The site on the methionine sulfoxide reductase MsrA from Actinomycetes posed a mixed chemical problem. Its largely helical surface combined tryptophan, leucine and valine side chains with glutamates and arginines, so a binder had to cover nonpolar carbon without stranding charges away from water.

Target sequence: MFGTHHTTKLPPSEALPGRPGPLLDPSDRNAVFGTPLLGPYPEGSDVAEFGVDCFWGGEAQFWNLPGVWTTVAGFQGGHTPNPIADEILSHRTGHTEAVRVVYDPRETSYEELLVVFWRNENPTRRIDMRGHGRSAIFTRDSGQAARATASRDALQRELDRRRKDPITTEILSAEEFPFYPAELRHQQHLAGRRARA

Starting minibinder, 82 residues: GLSEEDQKLFERLLKLLKQMRRIRKAEKEEKEEDDDEEDELLDIIDQVLAVHLAEQQGASPEAREALEKAVKEEIEEEKEEE

Backbone model:
């Protein structure tokens, strides 16, 4: 009874209406890097976007990689534009928690970000298809789609050899499913721990 | 032996992997967590994706084989220290 587990996604017609503008202000900055959360991002940078179980830890995993310029915690994969976190928790937006990583491709490759992602998401975990903690890779072009798929297929082949459960991570188009930044209070939540001795 | 390009790629990827494994080990010790199934999955991921990453960056078959062997040795050394 408790913890209903859905095998199908929320229909668009059932999604909350959301709102027209972003929840962040253009002056809002990443607490770790001091960089603008909404951009503009540096010329020549790339962007990678991942659905995660929890975006607090999910964004922090990228902070120590060379070439990462900023991270943004947000919501992706659903229907409701510019959702707030309470709407996400109601499971009526279709979104999962997600992280945007802005990086210099001359210093860090997309494949290195994929390794970090795969290591920090249990790729075979059961996913509630209406839940807010779904594992996903949101690909921003055909190049990312091919590279993300290749990484999943390589991992899946070895998991199959070892008779492990199948990968449950979705690979989805970021063009079809745009990223929406979360409220400022959720950005770099784990950075507030730097006061510890 | 490996070409100069392959040697640099090998060393860079192995260093990255070792750093991530050290961070994970420290986090487990701080939280006093132990999950043998999660550890096994991470070992699989590291072995597969290190080689896959090298392949995507143009590593020779020899470099990929050398990296695969080095990753397995690192994992086995960690188990012997436990």
């Amino acid at each position: 009874m408790f913890g209903t587990h859905h095998t199908t996604k929320l229909p668009p017609s059932e999604a909350l209406p959301g709102r027209p503008g972003p929840l962040l202000d253009p002056s809002d900055r990443n607490a770790v890097f001091g960089t603008p959360l909404l951009g503009p991002y540096p010329e020549g940078s790339d962007v990678a976007e991942f659905g995660v179980d929890c975006f607090w830890g999910g964004e922090a995993q990228f902070w120590n990689l060379p070439g990462v310029w900023t991270t943004v915690a947000g919501f992706q994969g659903g229907h409701t534009p510019n959702p707030i976190a309470d709407e996400i928790l109601s499971h009526r937006t279709g979104h999962t928690e997600a992280v945007r990583v802005v990086y210099d491709p001359r210093e860090t490759s997309y494949e290195e970000l994929l390794v970090v992602f795969w290591r920090n998401e249990n790729p075979t975990r059961r996913i509630d298809m209406r839940g807010h903690g779904r594992s996903a890779i949101f690909t921003r072009d055909s190049g990312q789609a091919a590279r993300a798929t290749a990484s999943r297929d390589a991992l899946q082949r070895e998991l199959d050899r070892r008779r492990k459960d199948p990968i449950t991570t979705e690979i989805l188009s970021a063009e079809e499913f745009p990223f929406y930044p979360a409220e400022l209070r959720h950005q770099q939540h784990l950075a507030g721990r730097r006061a510890r001795a | 032996g490996l070409s100069e390009e392959d040697q640099k790629l090998f060393e860079r990827l192995l260093k990255l992997l070792k750093q991530m494994r050290r961070i994970r080990k420290a986090e487990k010790e701080e939280k006093e967590e132990d999950d043998d199934e999660e550890d096994e999955l991470l070992d699989i991921i590291d072995q597969v994706l290190a080689v896959h990453l090298a392949e995507q960056q143009g590593a020779s078959p020899e470099a990929r084989e050398a990296l695969e062997k080095a990753v397995k040795e690192e994992i086995e050394e960690e188990k012997e220290e436990e």

Nothing here was measured: the complexes were predicted, and effects on binding were estimated by scoring their interfaces. Each mutant was built on and compared with the reference, the best design at that point.

## Mutant 1: position 40

Binder E40, in helix 2, formed a salt bridge with target K164. E40->D left predicted binding about the same and was not kept. The aspartate still reached K164, suggesting that either length of acid would serve.

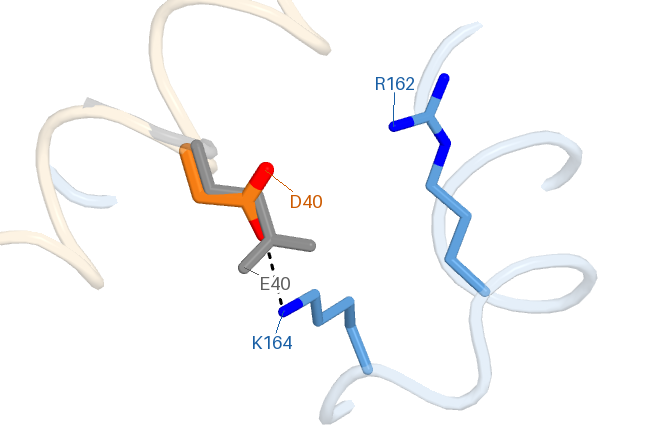
E40->D beside target R162 and K164, with the old side chain gray, the new one orange and target residues blue. The close-ups each come from a single predicted structure, whose polar contacts are dashed; only those that persist from model to model count as bonds in the text.

## Mutant 2: positions 20, 44 and 57

M20->E replaced a helix 1 residue lying against target V116 and R119. In helix 2, I44->E changed a contact with target E158, L159 and R162, and Q57->N shortened a hydrogen-bond partner of target S109. The mutant was predicted to bind far worse.

Binder E20 hydrogen-bonded to target N120 and binder E44 paired with target R162, but position 44 lost E158 and L159, and the S109 bond disappeared. The new polar contacts probably failed to repay the lost packing.

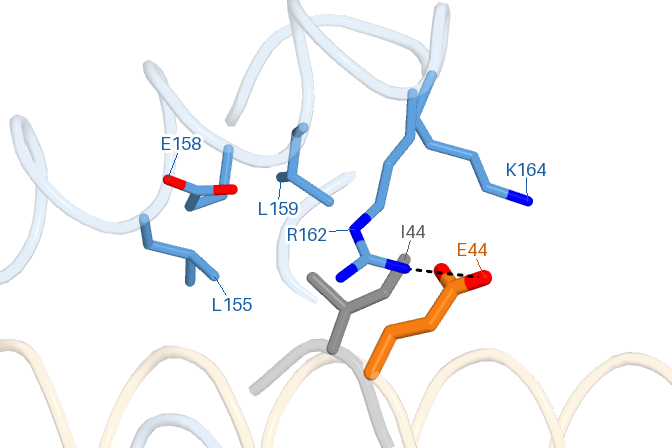
I44->E among target E158, L159 and R162.

## Mutant 3: position 50

A50->I enlarged a helix 2 residue that had no consistent target partner. It outperformed the start in silico and became the reference. The isoleucine only grazed target V115, which exchanged its contact with binder L49 for one with M20. These small changes did not clearly explain the gain.

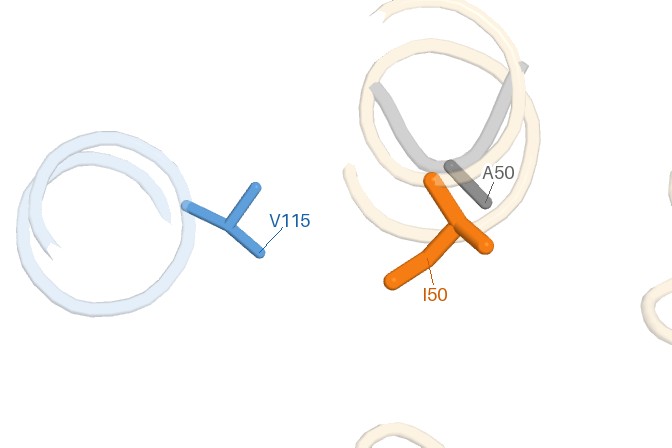
A50->I near target V115.

## Mutant 4: positions 16, 45 and 47

L16->A trimmed a contact with target E112, I45->W enlarged a residue nestled among target W118, R119, P123 and L155, and Q47->Y replaced one skimming target R162. The combination was far inferior by the score. The binder could not be placed reliably, leaving no new contacts to interpret. Crowding by the indole was plausible but unproven.

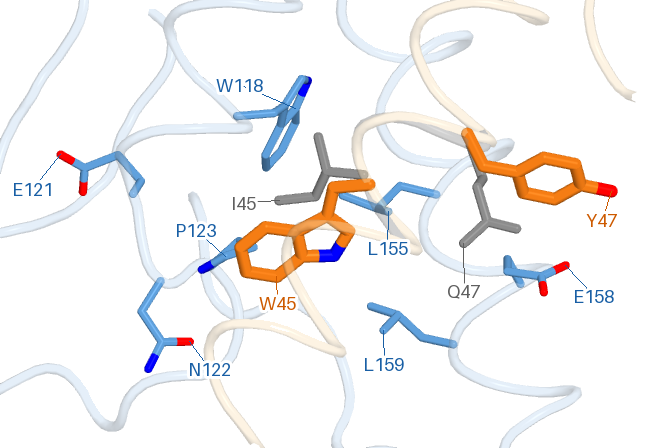
I45->W and Q47->Y with target W118, P123, L155 and E158.

## Mutant 5: position 53

Binder L53 rested against target E111 and E112. L53->K was predicted to diminish binding sharply. Lysine touched both glutamates without forming a salt bridge, while binder Q47 gained a hydrogen bond to target R162. The amine may have lost hydration without finding a compensating partner.

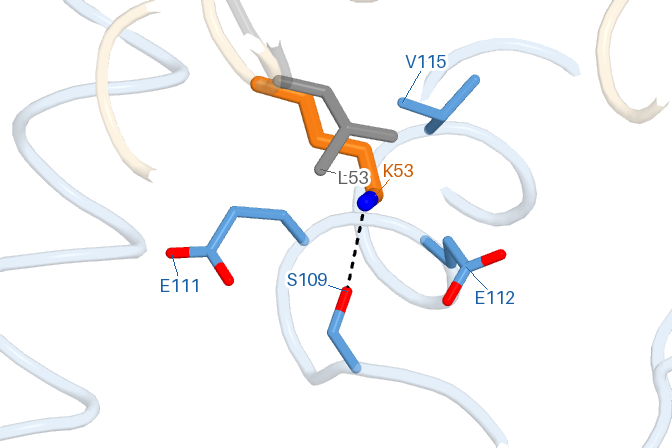
L53->K beside target S109, E111, E112 and V115.

## Mutant 6: positions 20, 45 and 46

M20->E, I45->F and D46->Q all altered neighbours of target R119. Binder M20 also touched target V115, I45 lay against target W118, and D46 supplied a salt bridge to the arginine. This mutant underperformed badly in silico.

Binder F45 traded target R119 for L159, and Q46 lost the bridge, although binder E20 and E27 formed new ones to R119. Charge pairing from elsewhere apparently could not replace the original arrangement.

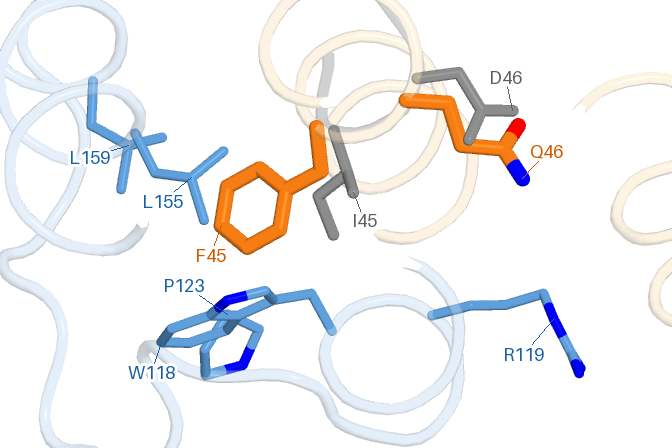
I45->F and D46->Q with target W118, R119, P123 and L159.

## Mutant 7: positions 19, 21 and 53

Q19->Y changed a residue brushing target N64, R21->Q removed a positive charge near target R119, and L53->K again replaced the leucine against target E111 and E112. Together they were expected to hurt binding greatly.

Binder Y19 reached target N64, L65 and the Q61 backbone, K53 hydrogen-bonded to target S109, and Q21 had no lasting partner. Given its effect alone, L53->K could have sufficed for the decline.

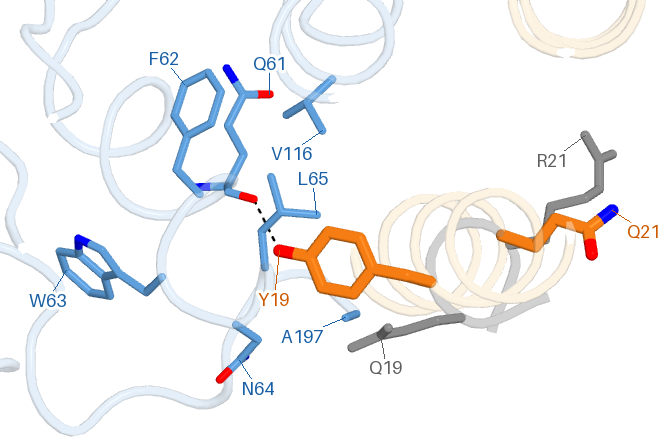
Q19->Y and R21->Q with target Q61, N64, L65 and V116.

## Mutant 8: position 16

L16->Y put an aromatic ring where helix 1 leaned on target E112. Computed binding hardly moved, so leucine stayed. Tyrosine kept that contact and added target V115 and a hydrogen bond to the E112 backbone, a reminder that extra contacts need not bring a net gain.

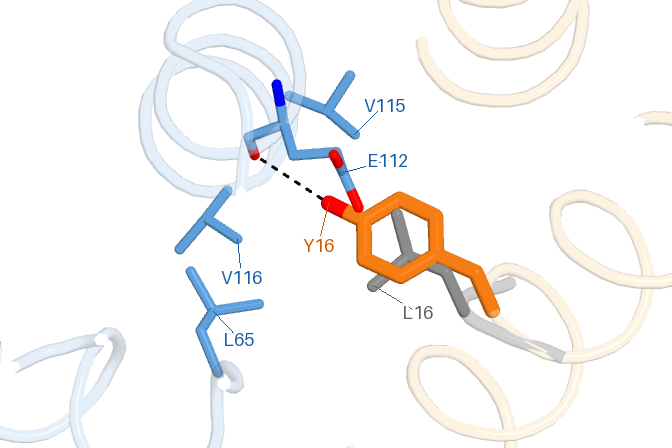
L16->Y near target L65, E112, V115 and V116.

## Mutant 9: positions 42, 48 and 52

Along helix 2, L42->Y changed a contact with target R119, V48->K one with target A154 and E158, and H52->I one with target A150, S151 and A154. The result was predicted to bind much worse.

Binder Y42 added target E121, but K48 left A154 and approached the positive target R162, while I52 retained only a faint touch on A154. Repulsion and poorer coverage of the alanines were likely contributors.

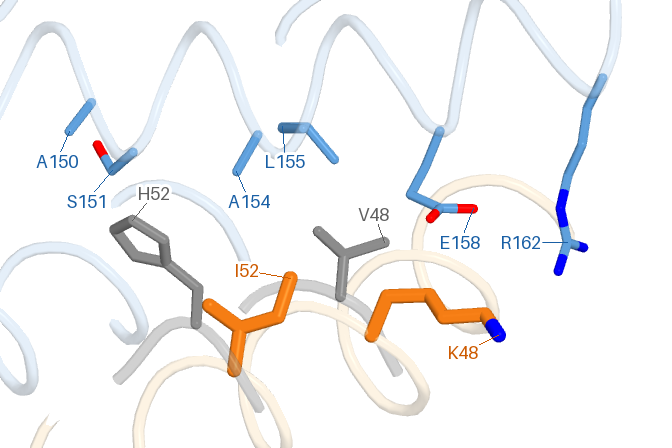
V48->K and H52->I opposite target A150, A154, E158 and R162.

## Mutant 10: position 21

Binder R21 sat near another cation, target R119. The mutation R21->F proved markedly inferior by the score. Phenylalanine scarcely reached R119, while binder M20 moved from target V115 to V116 and gained a backbone hydrogen bond to R119. The contacts offered no clear explanation for the loss.

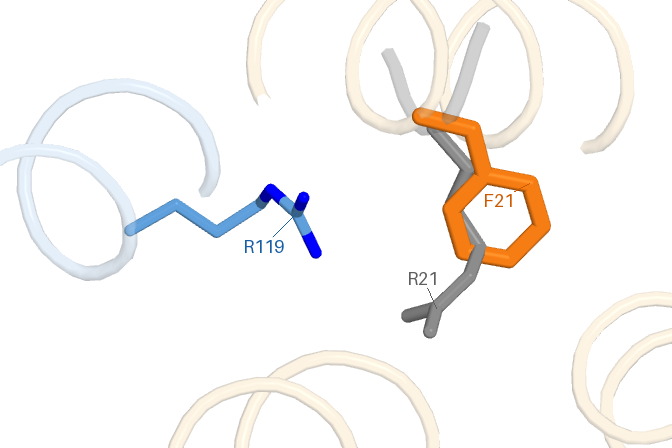
R21->F next to target R119.

## Mutant 11: positions 44, 48 and 52

I44->Y, V48->L and H52->L altered a binder stripe running from target R162 and L159, past E158 and A154, to A150. Predicted binding fell steeply. The binder settled in a different position, with L48 and L52 disengaged, Y44 touching only target E158, and I45 separated from target W118. Shape seemed to matter here beyond hydrophobicity alone.

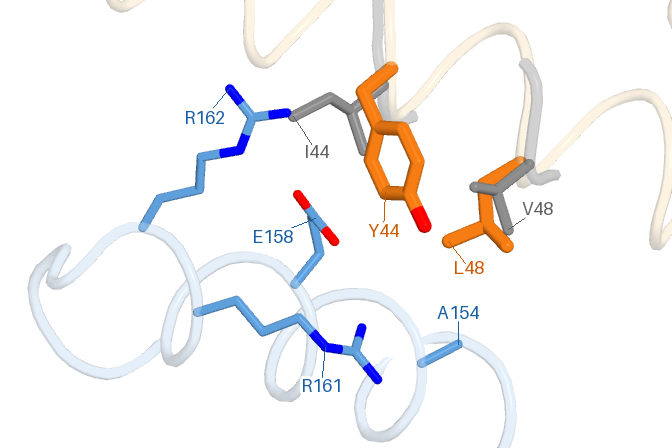
I44->Y and V48->L near target A154, E158 and R162, with the old binder superposed on the new pose.

## Mutant 12: position 23

Binder I23, in helix 1, only grazed target N64. I23->L made no appreciable difference in silico and was dropped. Leucine found no regular partner, consistent with a peripheral position.

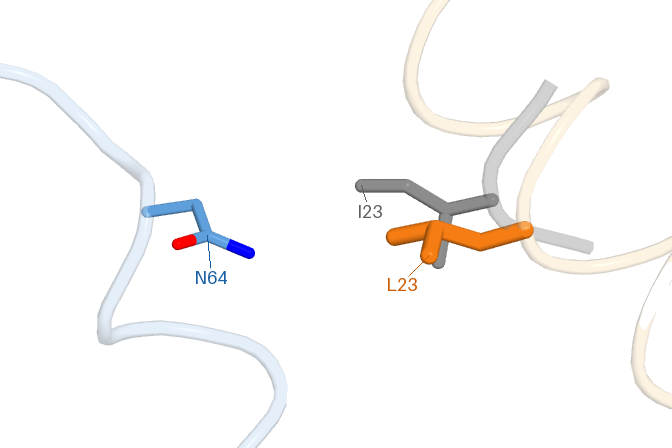
I23->L near target N64.

## Mutant 13: positions 46, 52 and 53

D46->W removed the acid paired with target R119, H52->Q replaced the ring over target A150, S151 and A154, and L53->Y enlarged the residue against target E111 and E112. The set was predicted to diminish binding severely.

Binder W46 lay against target V115 and R119, Q52 hydrogen-bonded to the target A150 backbone, and Y53 to target S109. Losing the aspartate's bridge and the histidine's packing may have outweighed these gains, even with binder E27 now pairing with R119.

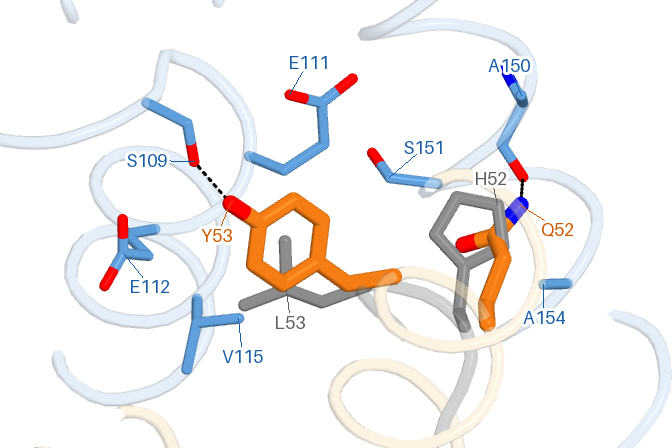
L53->Y and H52->Q with target S109, E111, E112 and A150.

## Mutant 14: positions 19, 20 and 41

Q19->R changed the residue brushing target N64, M20->L the one against target V115 and R119, and L41->M one lightly touching target N122 and L159. This mutant was predicted to bind better and became the reference.

Binder R19 remained marginal and L20 kept only target R119, whereas M41 settled against target P123 and L159. Binder V48 gained target L155, and I44 lost target E158. The flexible methionine may have fitted that nonpolar patch better, though none of the three mutations was tested alone.

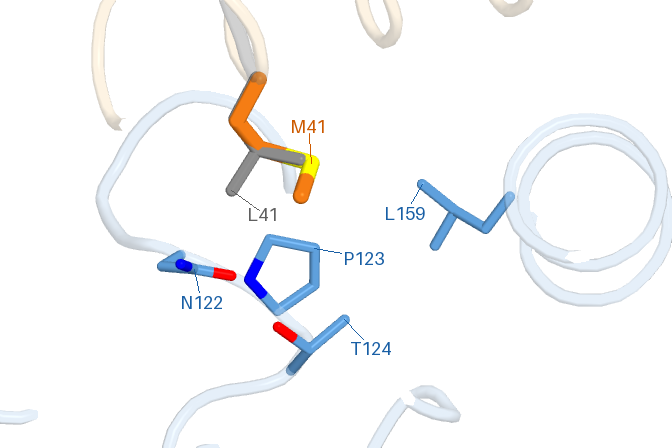
L41->M among target N122, P123, T124 and L159.

## Mutant 15: positions 46, 47 and 57

D46->E lengthened the acid bridging to target R119, Q47->E charged a residue near target R162, and Q57->M replaced the amide bonded to target S109. The mutant underperformed the reference in silico. Both glutamates formed salt bridges with their neighbouring arginines, but the close packing of position 46 against R119 and the S109 hydrogen bond were gone, which perhaps cost more.

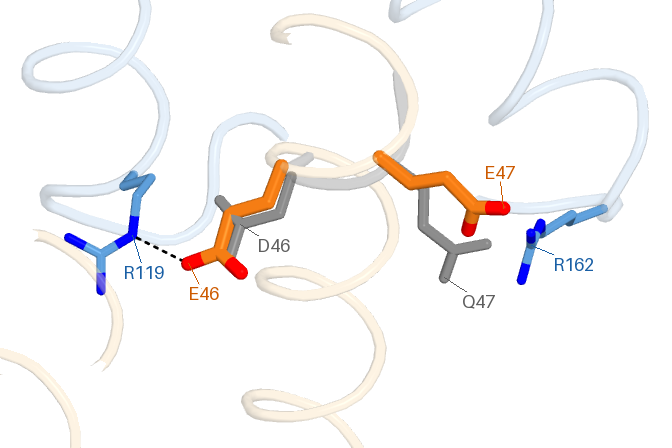
D46->E and Q47->E with target R119 and R162.

## What the predictions favored

The best design was mutant 14, carrying Q19->R, M20->L, L41->M and A50->I. Its interface was modelled with confidence, and it was predicted to bind far better than the start.

Final sequence: GLSEEDQKLFERLLKLLKRLRRIRKAEKEEKEEDDDEEDEMLDIIDQVLIVHLAEQQGASPEAREALEKAVKEEIEEEKEEE

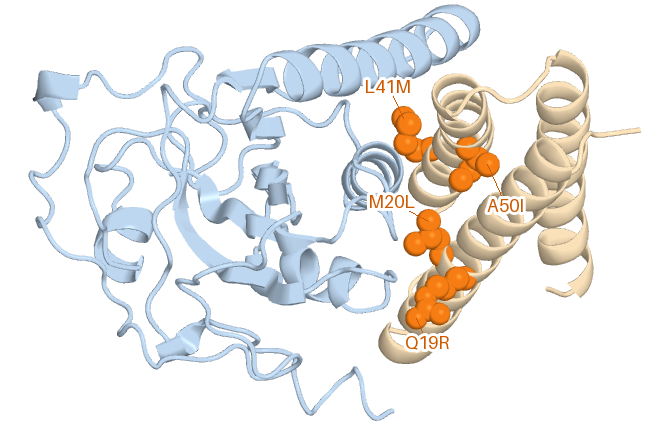
The final complex, with the target pale blue, the binder pale orange and side chains that differ from the start as orange spheres.

The predictions favored an interface carried mainly by helix 2. Nonpolar, nonaromatic side chains at binder positions 41, 44, 45, 48 and 49 covered target W118, P123, A154, L155 and L159. Binder H52 lay over the small residues around target A150, L53 met target E111 and E112, and isoleucine was preferred to alanine at position 50.

Polar partners surrounded this core: binder D46 for target R119, either acid at position 40 for target K164, Q57 for target S109, and the unvaried R12 for target E112. In helix 1, positions 16 and 23 tolerated the substitutions tried, while R21 was preferred to phenylalanine despite its positive neighbour.

The clearest things to avoid were lysine at binder position 53 and phenylalanine at 21, each tested alone. Combined mutants also argued, less directly, against charges at 44 or 48, aromatic rings at 44 or 45, and replacing D46 or H52, even in exchange for new hydrogen bonds or salt bridges.